# Mutating a nanobody against a Desulfonatronospira pyrophosphokinase

Our target was 2-amino-4-hydroxy-6-hydroxymethyldihydropteridine pyrophosphokinase from Desulfonatronospira.

Target sequence: MKYSDCSEFMQDIFISLGSNMGNPADNLERAAQLLTDLPGLSLVKKSSVYLTEPQGMKDQPWFANQVMWMRCGDSWQPLDLLAALKELEKNMGRIPGPRNGPRVIDLDILLFAGMEINEEGLILPHHGLGSRAFVLIPLLEIFPELVLPDGQVAARLLQGLEFRLEGHKIFQT

Starting nanobody, numbered sequentially along the chain: EVQLVESGGGLVQAGESLRLSCAASGSTFSNSIFGWYRQPPGKQREGVAAIQSNGLKNYAESVKGRFAISKANAKNTVYLQMNSLRPEDTAVYYCKVFLNGEYYWGQGTQVTVSS

The two are predicted to dock like this:
Amino acid sequence: MKYSDCSEFMQDIFISLGSNMGNPADNLERAAQLLTDLPGLSLVKKSSVYLTEPQGMKDQPWFANQVMWMRCGDSWQPLDLLAALKELEKNMGRIPGPRNGPRVIDLDILLFAGMEINEEGLILPHHGLGSRAFVLIPLLEIFPELVLPDGQVAARLLQGLEFRLEGHKIFQT
Amino acid sequence: EVQLVESGGGLVQAGESLRLSCAASGSTFSNSIFGWYRQPPGKQREGVAAIQSNGLKNYAESVKGRFAISKANAKNTVYLQMNSLRPEDTAVYYCKVFLNGEYYWGQGTQVTVSS
């Protein structure tokens, strides 16, 4: 695998991507490209794209979900990344689709190094990380031995959730 | 039609400064992300600096502390102040904007830093 010999003190970042409007796969690919193009961020790995059964609203299309593992130096702070994600969401939400109107993308910071933050507007690790199969499954695909900053083992958290996985389709109960 | 026109490139000696400009036209840019990218000889294009609509700035580690991005919103013009230039900064520099889900690129301006 590629070894970065000039960035030994880089910070690991995990971002959840989700879309259920327009062409979801294209939306995820565009968002991933935009994130990778940001100066000072570099891509380590992307998970497979998972299709996730919608919760609550019976007539919504299935979600396409993906997790990205990125690295940054100290020029990025968690609030800077949050602002960048919000800007990308806003810009992508205005893209007219040929058949479906505006495209929708959800971008969430899951983890930012080993930081624990509990402030208005930003909670890290992400508040839903331990309770959402569509987050944990792709996250564990790319980082199977993940231990959260509070010592919880991510694989064990996933074992506690009710879901059914068929290939890359996640059915929620 | 969105257009980006770069200017300010040239030949300079190591240690000197240059200021690049990128004039944007053809749209409203209030919710846009502008960036400077460069392609060194024989290398892949790489990100240098970006500025978001809220003024947040980010830099590649190799230029942090030497380069500064700024934006004049009234002119829709983005600048890259490049100080303490090194031969390794030699590249074609491109302006880029992400707007309404699309990338738009300038044609690029050559910066050559001699020792």

All structures and changes in binding were computed predictions, with nothing measured at the bench.

## 1. N31V/L99A/E102N

We began with N31V/L99A/E102N, and the predicted effect was negative. In the starting binder, N31 touched target K90, L99 grazed target N91, and E102 formed a salt bridge with target R30. The variant could not be placed reliably on the target. Removing the charge pair may have contributed, but the three mutations were not separated.

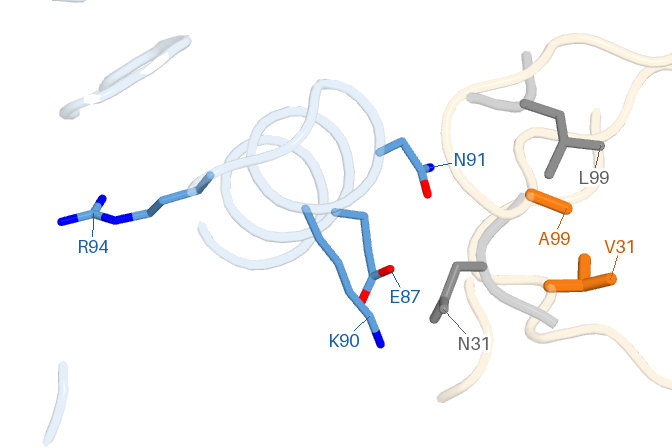
N31V and L99A near target E87, K90, N91 and R94, with old side chains gray, new ones orange and target residues blue. Only one of the repeated predictions is pictured each time, with dashes for its possible hydrogen bonds; a bond that most other predictions lack is treated as absent in the text.

## 2. N100Y

N100Y, in CDR3, left predicted affinity about the same. Tyrosine kept the backbone hydrogen bond to target N91 and added packing against target R94, while binder F98 lost touch with target M92. Those changes may have cancelled out, and the starting sequence remained the working design.

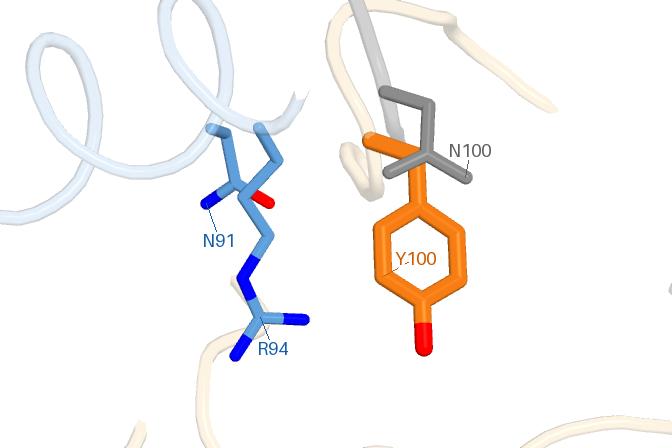
N100Y beside target N91 and R94.

## 3. I33V

I33V, in CDR1, was disfavored by the calculation. Isoleucine had rested against target E87 and L88, and with valine no dependable pose emerged. Valine is just one carbon smaller, which suggested that reaching this helix took the full side chain.

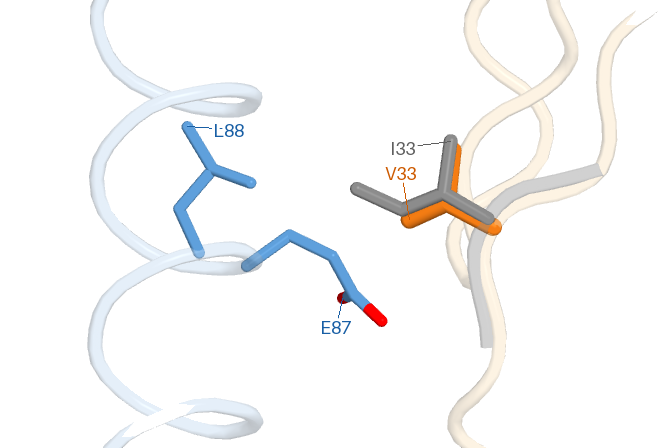
I33V overlaid on the earlier pose, with target E87 and L88.

## 4. N31H/A50T/S53M

Next came N31H/A50T/S53M, a predicted loss. Binder N31 had contacted target K90, A50 had sat against target P39, and S53 had hydrogen-bonded to target E87. Methionine lacks serine's hydroxyl and threonine needs more room than alanine, but the new pose was too uncertain to confirm either explanation.

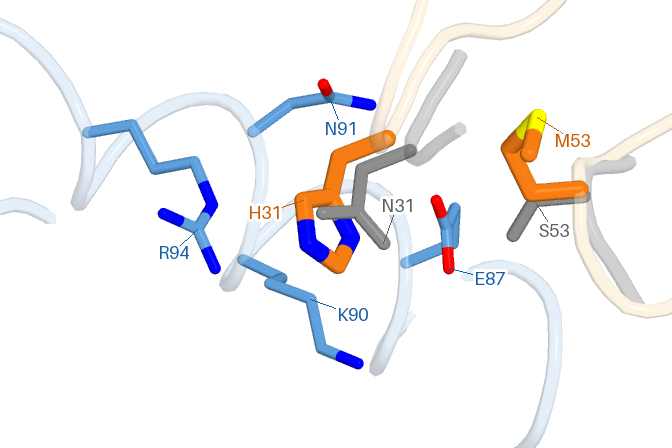
N31H and S53M with target E87, K90, N91 and R94.

## 5. N31R

With N31R alone, predicted affinity was lower. This CDR1 asparagine had lain against target K90, its backbone bonded to target N91. Arginine gave no trustworthy pose; perhaps a long, positive side chain was a poor neighbor for target K90 and R94.

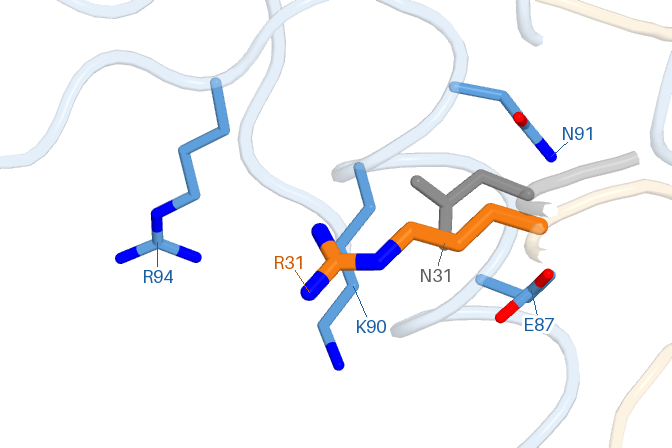
N31R among target E87, K90, N91 and R94.

## 6. S53G/L56V/N58Y

The CDR2 combination S53G/L56V/N58Y had a negative predicted effect. It altered a hydrogen bond to target E87 and packing against target D80 and W76, respectively. Without a reliable model of the new complex, we could not trace the loss to any one mutation.

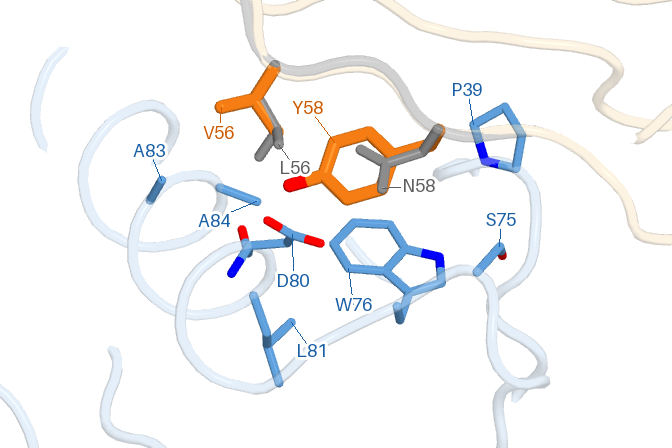
N58Y and L56V overlaid on the earlier pose, near target P39, W76, D80 and A84.

## 7. I33Y/Y59S/G101D

I33Y/Y59S/G101D brought a predicted loss. Binder I33 had packed against target E87 and L88, while the backbones of Y59 and G101 had bonded to target S75 and R30. The variant's placement was unclear. A bulky ring at 33 or a less flexible backbone at 101 could each have disturbed the fit.

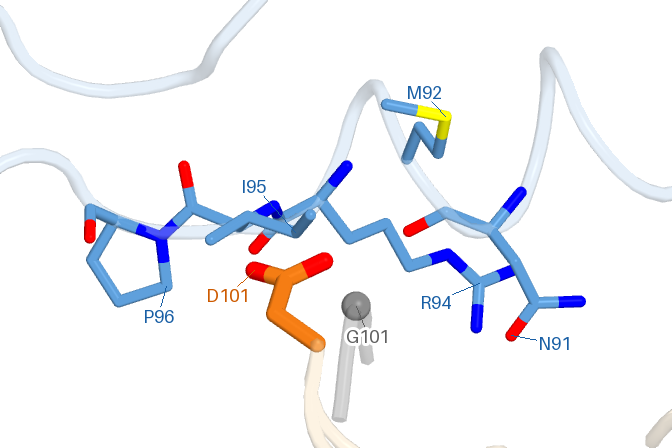
G101D overlaid on the earlier pose, near target N91, M92 and R94.

## 8. Y59F/K96H/N100L

The calculation disfavored Y59F/K96H/N100L. Binder Y59 and N100 had bonded to the target through their backbones, which other residues can also do, whereas K96 had formed a salt bridge with target D37. That made the shorter, mostly neutral histidine a plausible culprit, although there was no firm pose to check.

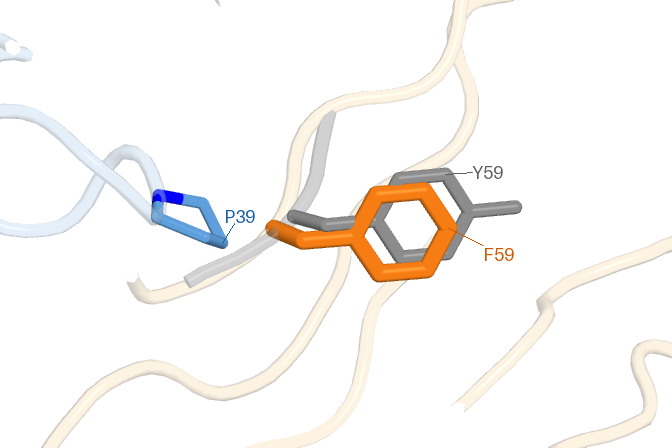
Y59F with target P39.

## 9. I33K

Back in CDR1, I33K lowered predicted affinity. You might have expected lysine to pair with target E87, but no convincing complex appeared. Isoleucine had also touched the hydrophobic target L88, and together with valine and tyrosine, this result suggested a preference for a nonpolar side chain of just that size.

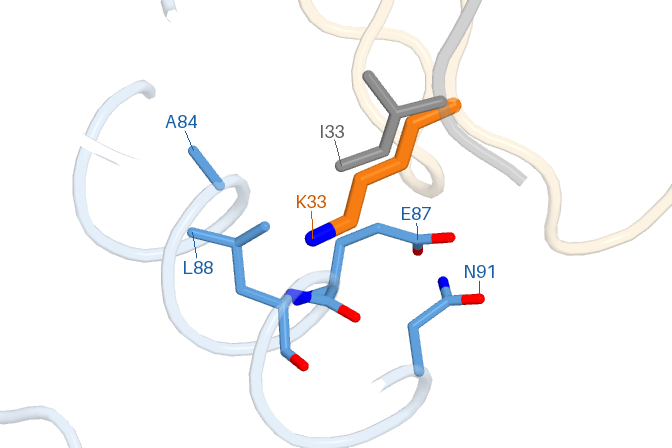
I33K overlaid on the earlier pose, with target A84, E87, L88 and N91.

## 10. G101K

For G101K, in CDR3, the predicted effect was negative. Glycine's backbone had hydrogen-bonded to target R30, and the lysine variant could not be positioned with any certainty. Lysine may have crowded the site or resisted a turn that glycine makes easily.

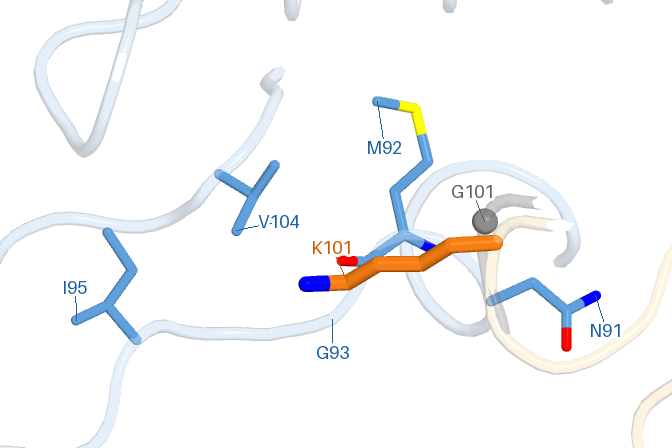
G101K near target N91, M92, G93 and I95.

## 11. G101V

G101V also gave a predicted loss. Again the pose was uncertain, and with it the backbone bond to target R30. Acidic, basic and nonpolar replacements had now all accompanied losses, the latter two on their own, pointing to glycine's size or flexibility more than to charge.

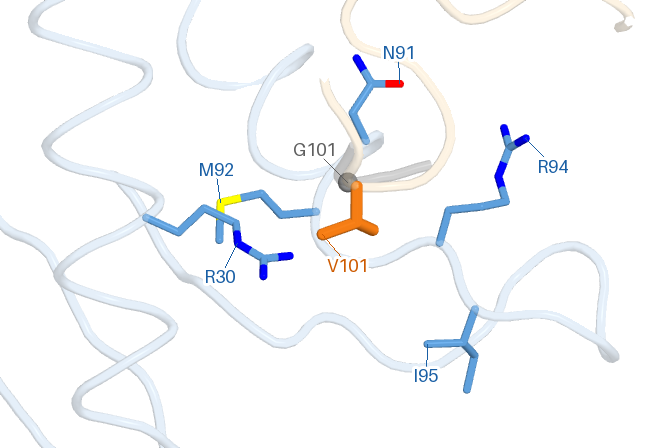
G101V near target R30, N91, M92 and R94.

## 12. N58G

In CDR2, N58G was disfavored by the calculation. Asparagine had leaned on target W76, and glycine yielded no well-defined complex. Deleting the side chain probably removed that support and may have loosened the binder's backbone. Our working design was still the starting sequence.

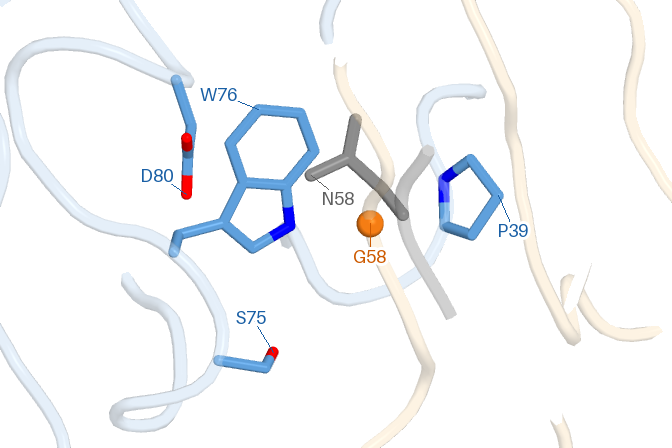
N58G with target P39, S75, W76 and D80.

## 13. Q52L

Q52L, also in CDR2, produced a predicted gain. Glutamine had touched target A84 and hydrogen-bonded to its backbone. Leucine gave up the bond and packed against target A84 and E87. Apparently, covering alanine's methyl group and glutamate's carbon stem was worth more than the polar contact. This became the working design.

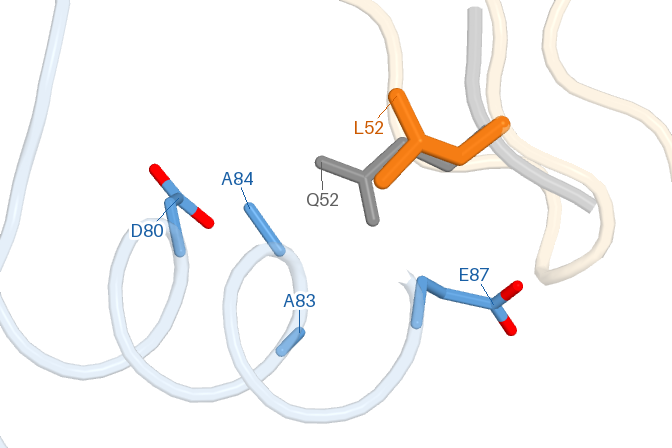
Q52L beside target D80, A83, A84 and E87.

## 14. S32Y

Adding S32Y, in CDR1, made no appreciable difference to predicted affinity. Serine had only brushed target N91, while tyrosine made a backbone hydrogen bond to target E87. Binder Y37 and E61 also picked up contacts with target D37 and S75. The extra contacts did not explain the flat result, and the mutation was dropped.

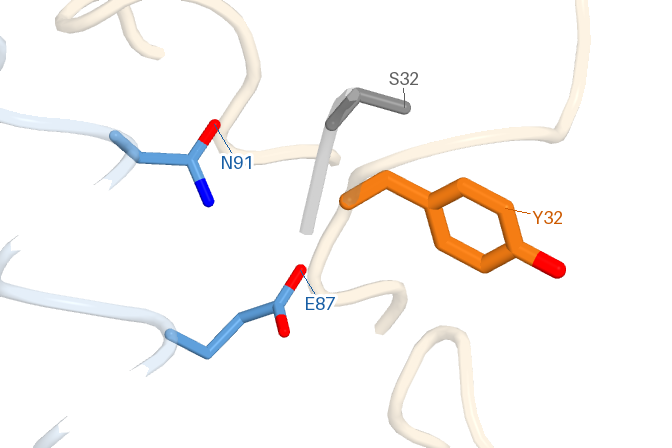
S32Y with target E87 and N91.

## 15. N58F

With N58F, predicted affinity was higher than for Q52L alone. Phenylalanine kept asparagine's contact with target W76 and also reached target A84. Elsewhere, binder Y103 gained a hydrogen bond to the backbone of target L34, and L56 lost contact with target D80.

The ring plausibly suited this nonpolar patch. The similar tyrosine had been part of a loss in step 6, but it carried a hydroxyl and came with other mutations. N58F joined the working design.

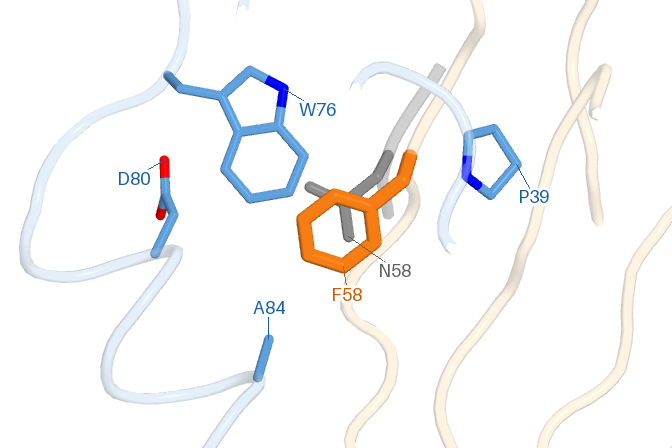
N58F among target P39, W76, D80 and A84.

## 16. N31D/S53G/Y103F

N31D/S53G/Y103F led to a large predicted loss. In CDR3, F103 still packed against target Q33 and L34, but tyrosine's hydrogen bonds to target D37 and the L34 backbone were gone. Binder D31 lost the backbone bond to target N91 and only skimmed the surface. G53 bonded to target E87 through its backbone, and F58 gained contact with target P39. The missing polar contacts at 103 and 31 seemed the likeliest causes, though neither was isolated.

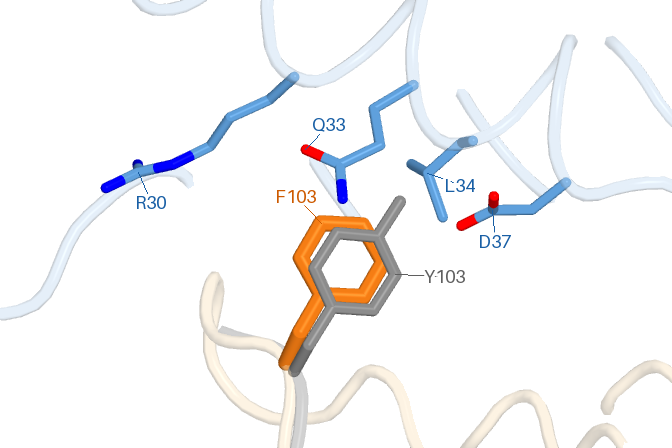
Y103F beside target R30, Q33, L34 and D37.

## 17. F34L/S53G/F98Y

F34L/S53G/F98Y had a positive predicted effect against the Q52L/N58F working design. Binder position 34 made no consistent target contact before or after. G53 replaced serine's hydrogen bond to target E87 with a backbone one, and Y98 kept phenylalanine's packing against target L34 and N91 while adding R30.

Around them, binder N54 bonded to the backbone of target A83, L56 met target A84, and F58 met target P39. The binder gave up E102's salt bridge to target R30 and Y103's bond to the target L34 backbone. CDR2 may have settled more closely against the helix, but no single mutation could take the credit, and all three were kept.

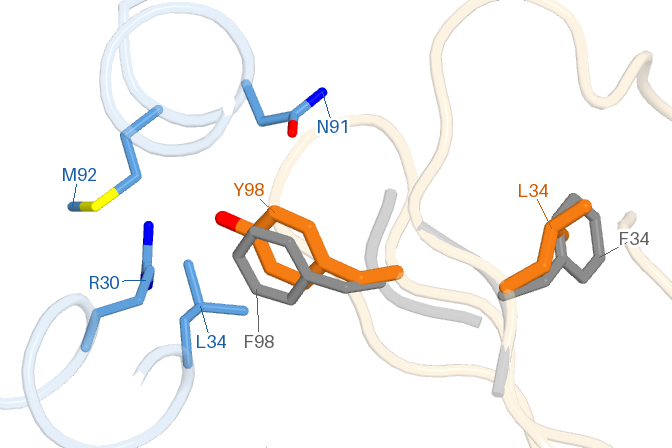
F98Y and F34L with target R30, L34, N91 and M92.

## What the predictions favored

The best design carried F34L/Q52L/S53G/N58F/F98Y, with a confidently modelled interface and far higher predicted affinity than the start.

Final sequence: EVQLVESGGGLVQAGESLRLSCAASGSTFSNSILGWYRQPPGKQREGVAAILGNGLKFYAESVKGRFAISKANAKNTVYLQMNSLRPEDTAVYYCKVYLNGEYYWGQGTQVTVSS

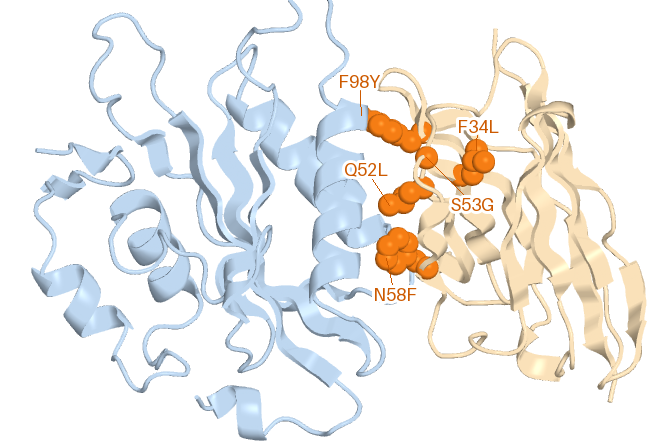
The whole final complex, with the target pale blue, the binder pale orange and the side chains that differ from the start as orange spheres.

So what did this target want from a binder? The predictions favored nonpolar coverage: leucine at 52 against target A84 and E87, phenylalanine at 58 against target L38, P39, W76 and A84, and isoleucine at 33 against target L88. Single mutations supported each of these choices.

Around that core, the favored design held target D37 through binder Y37, K96 and the hydroxyl of Y103. It also kept a small residue at 53 bonded to target E87, and an aromatic ring at 98 against target L34. That evidence was less direct, coming from contacts and combined mutations.

The calculation disfavored shortening or charging binder I33, stripping the side chain from 58, replacing G101, and putting arginine at 31. More tentatively, it argued against giving up the charge of K96 or the hydroxyl of Y103.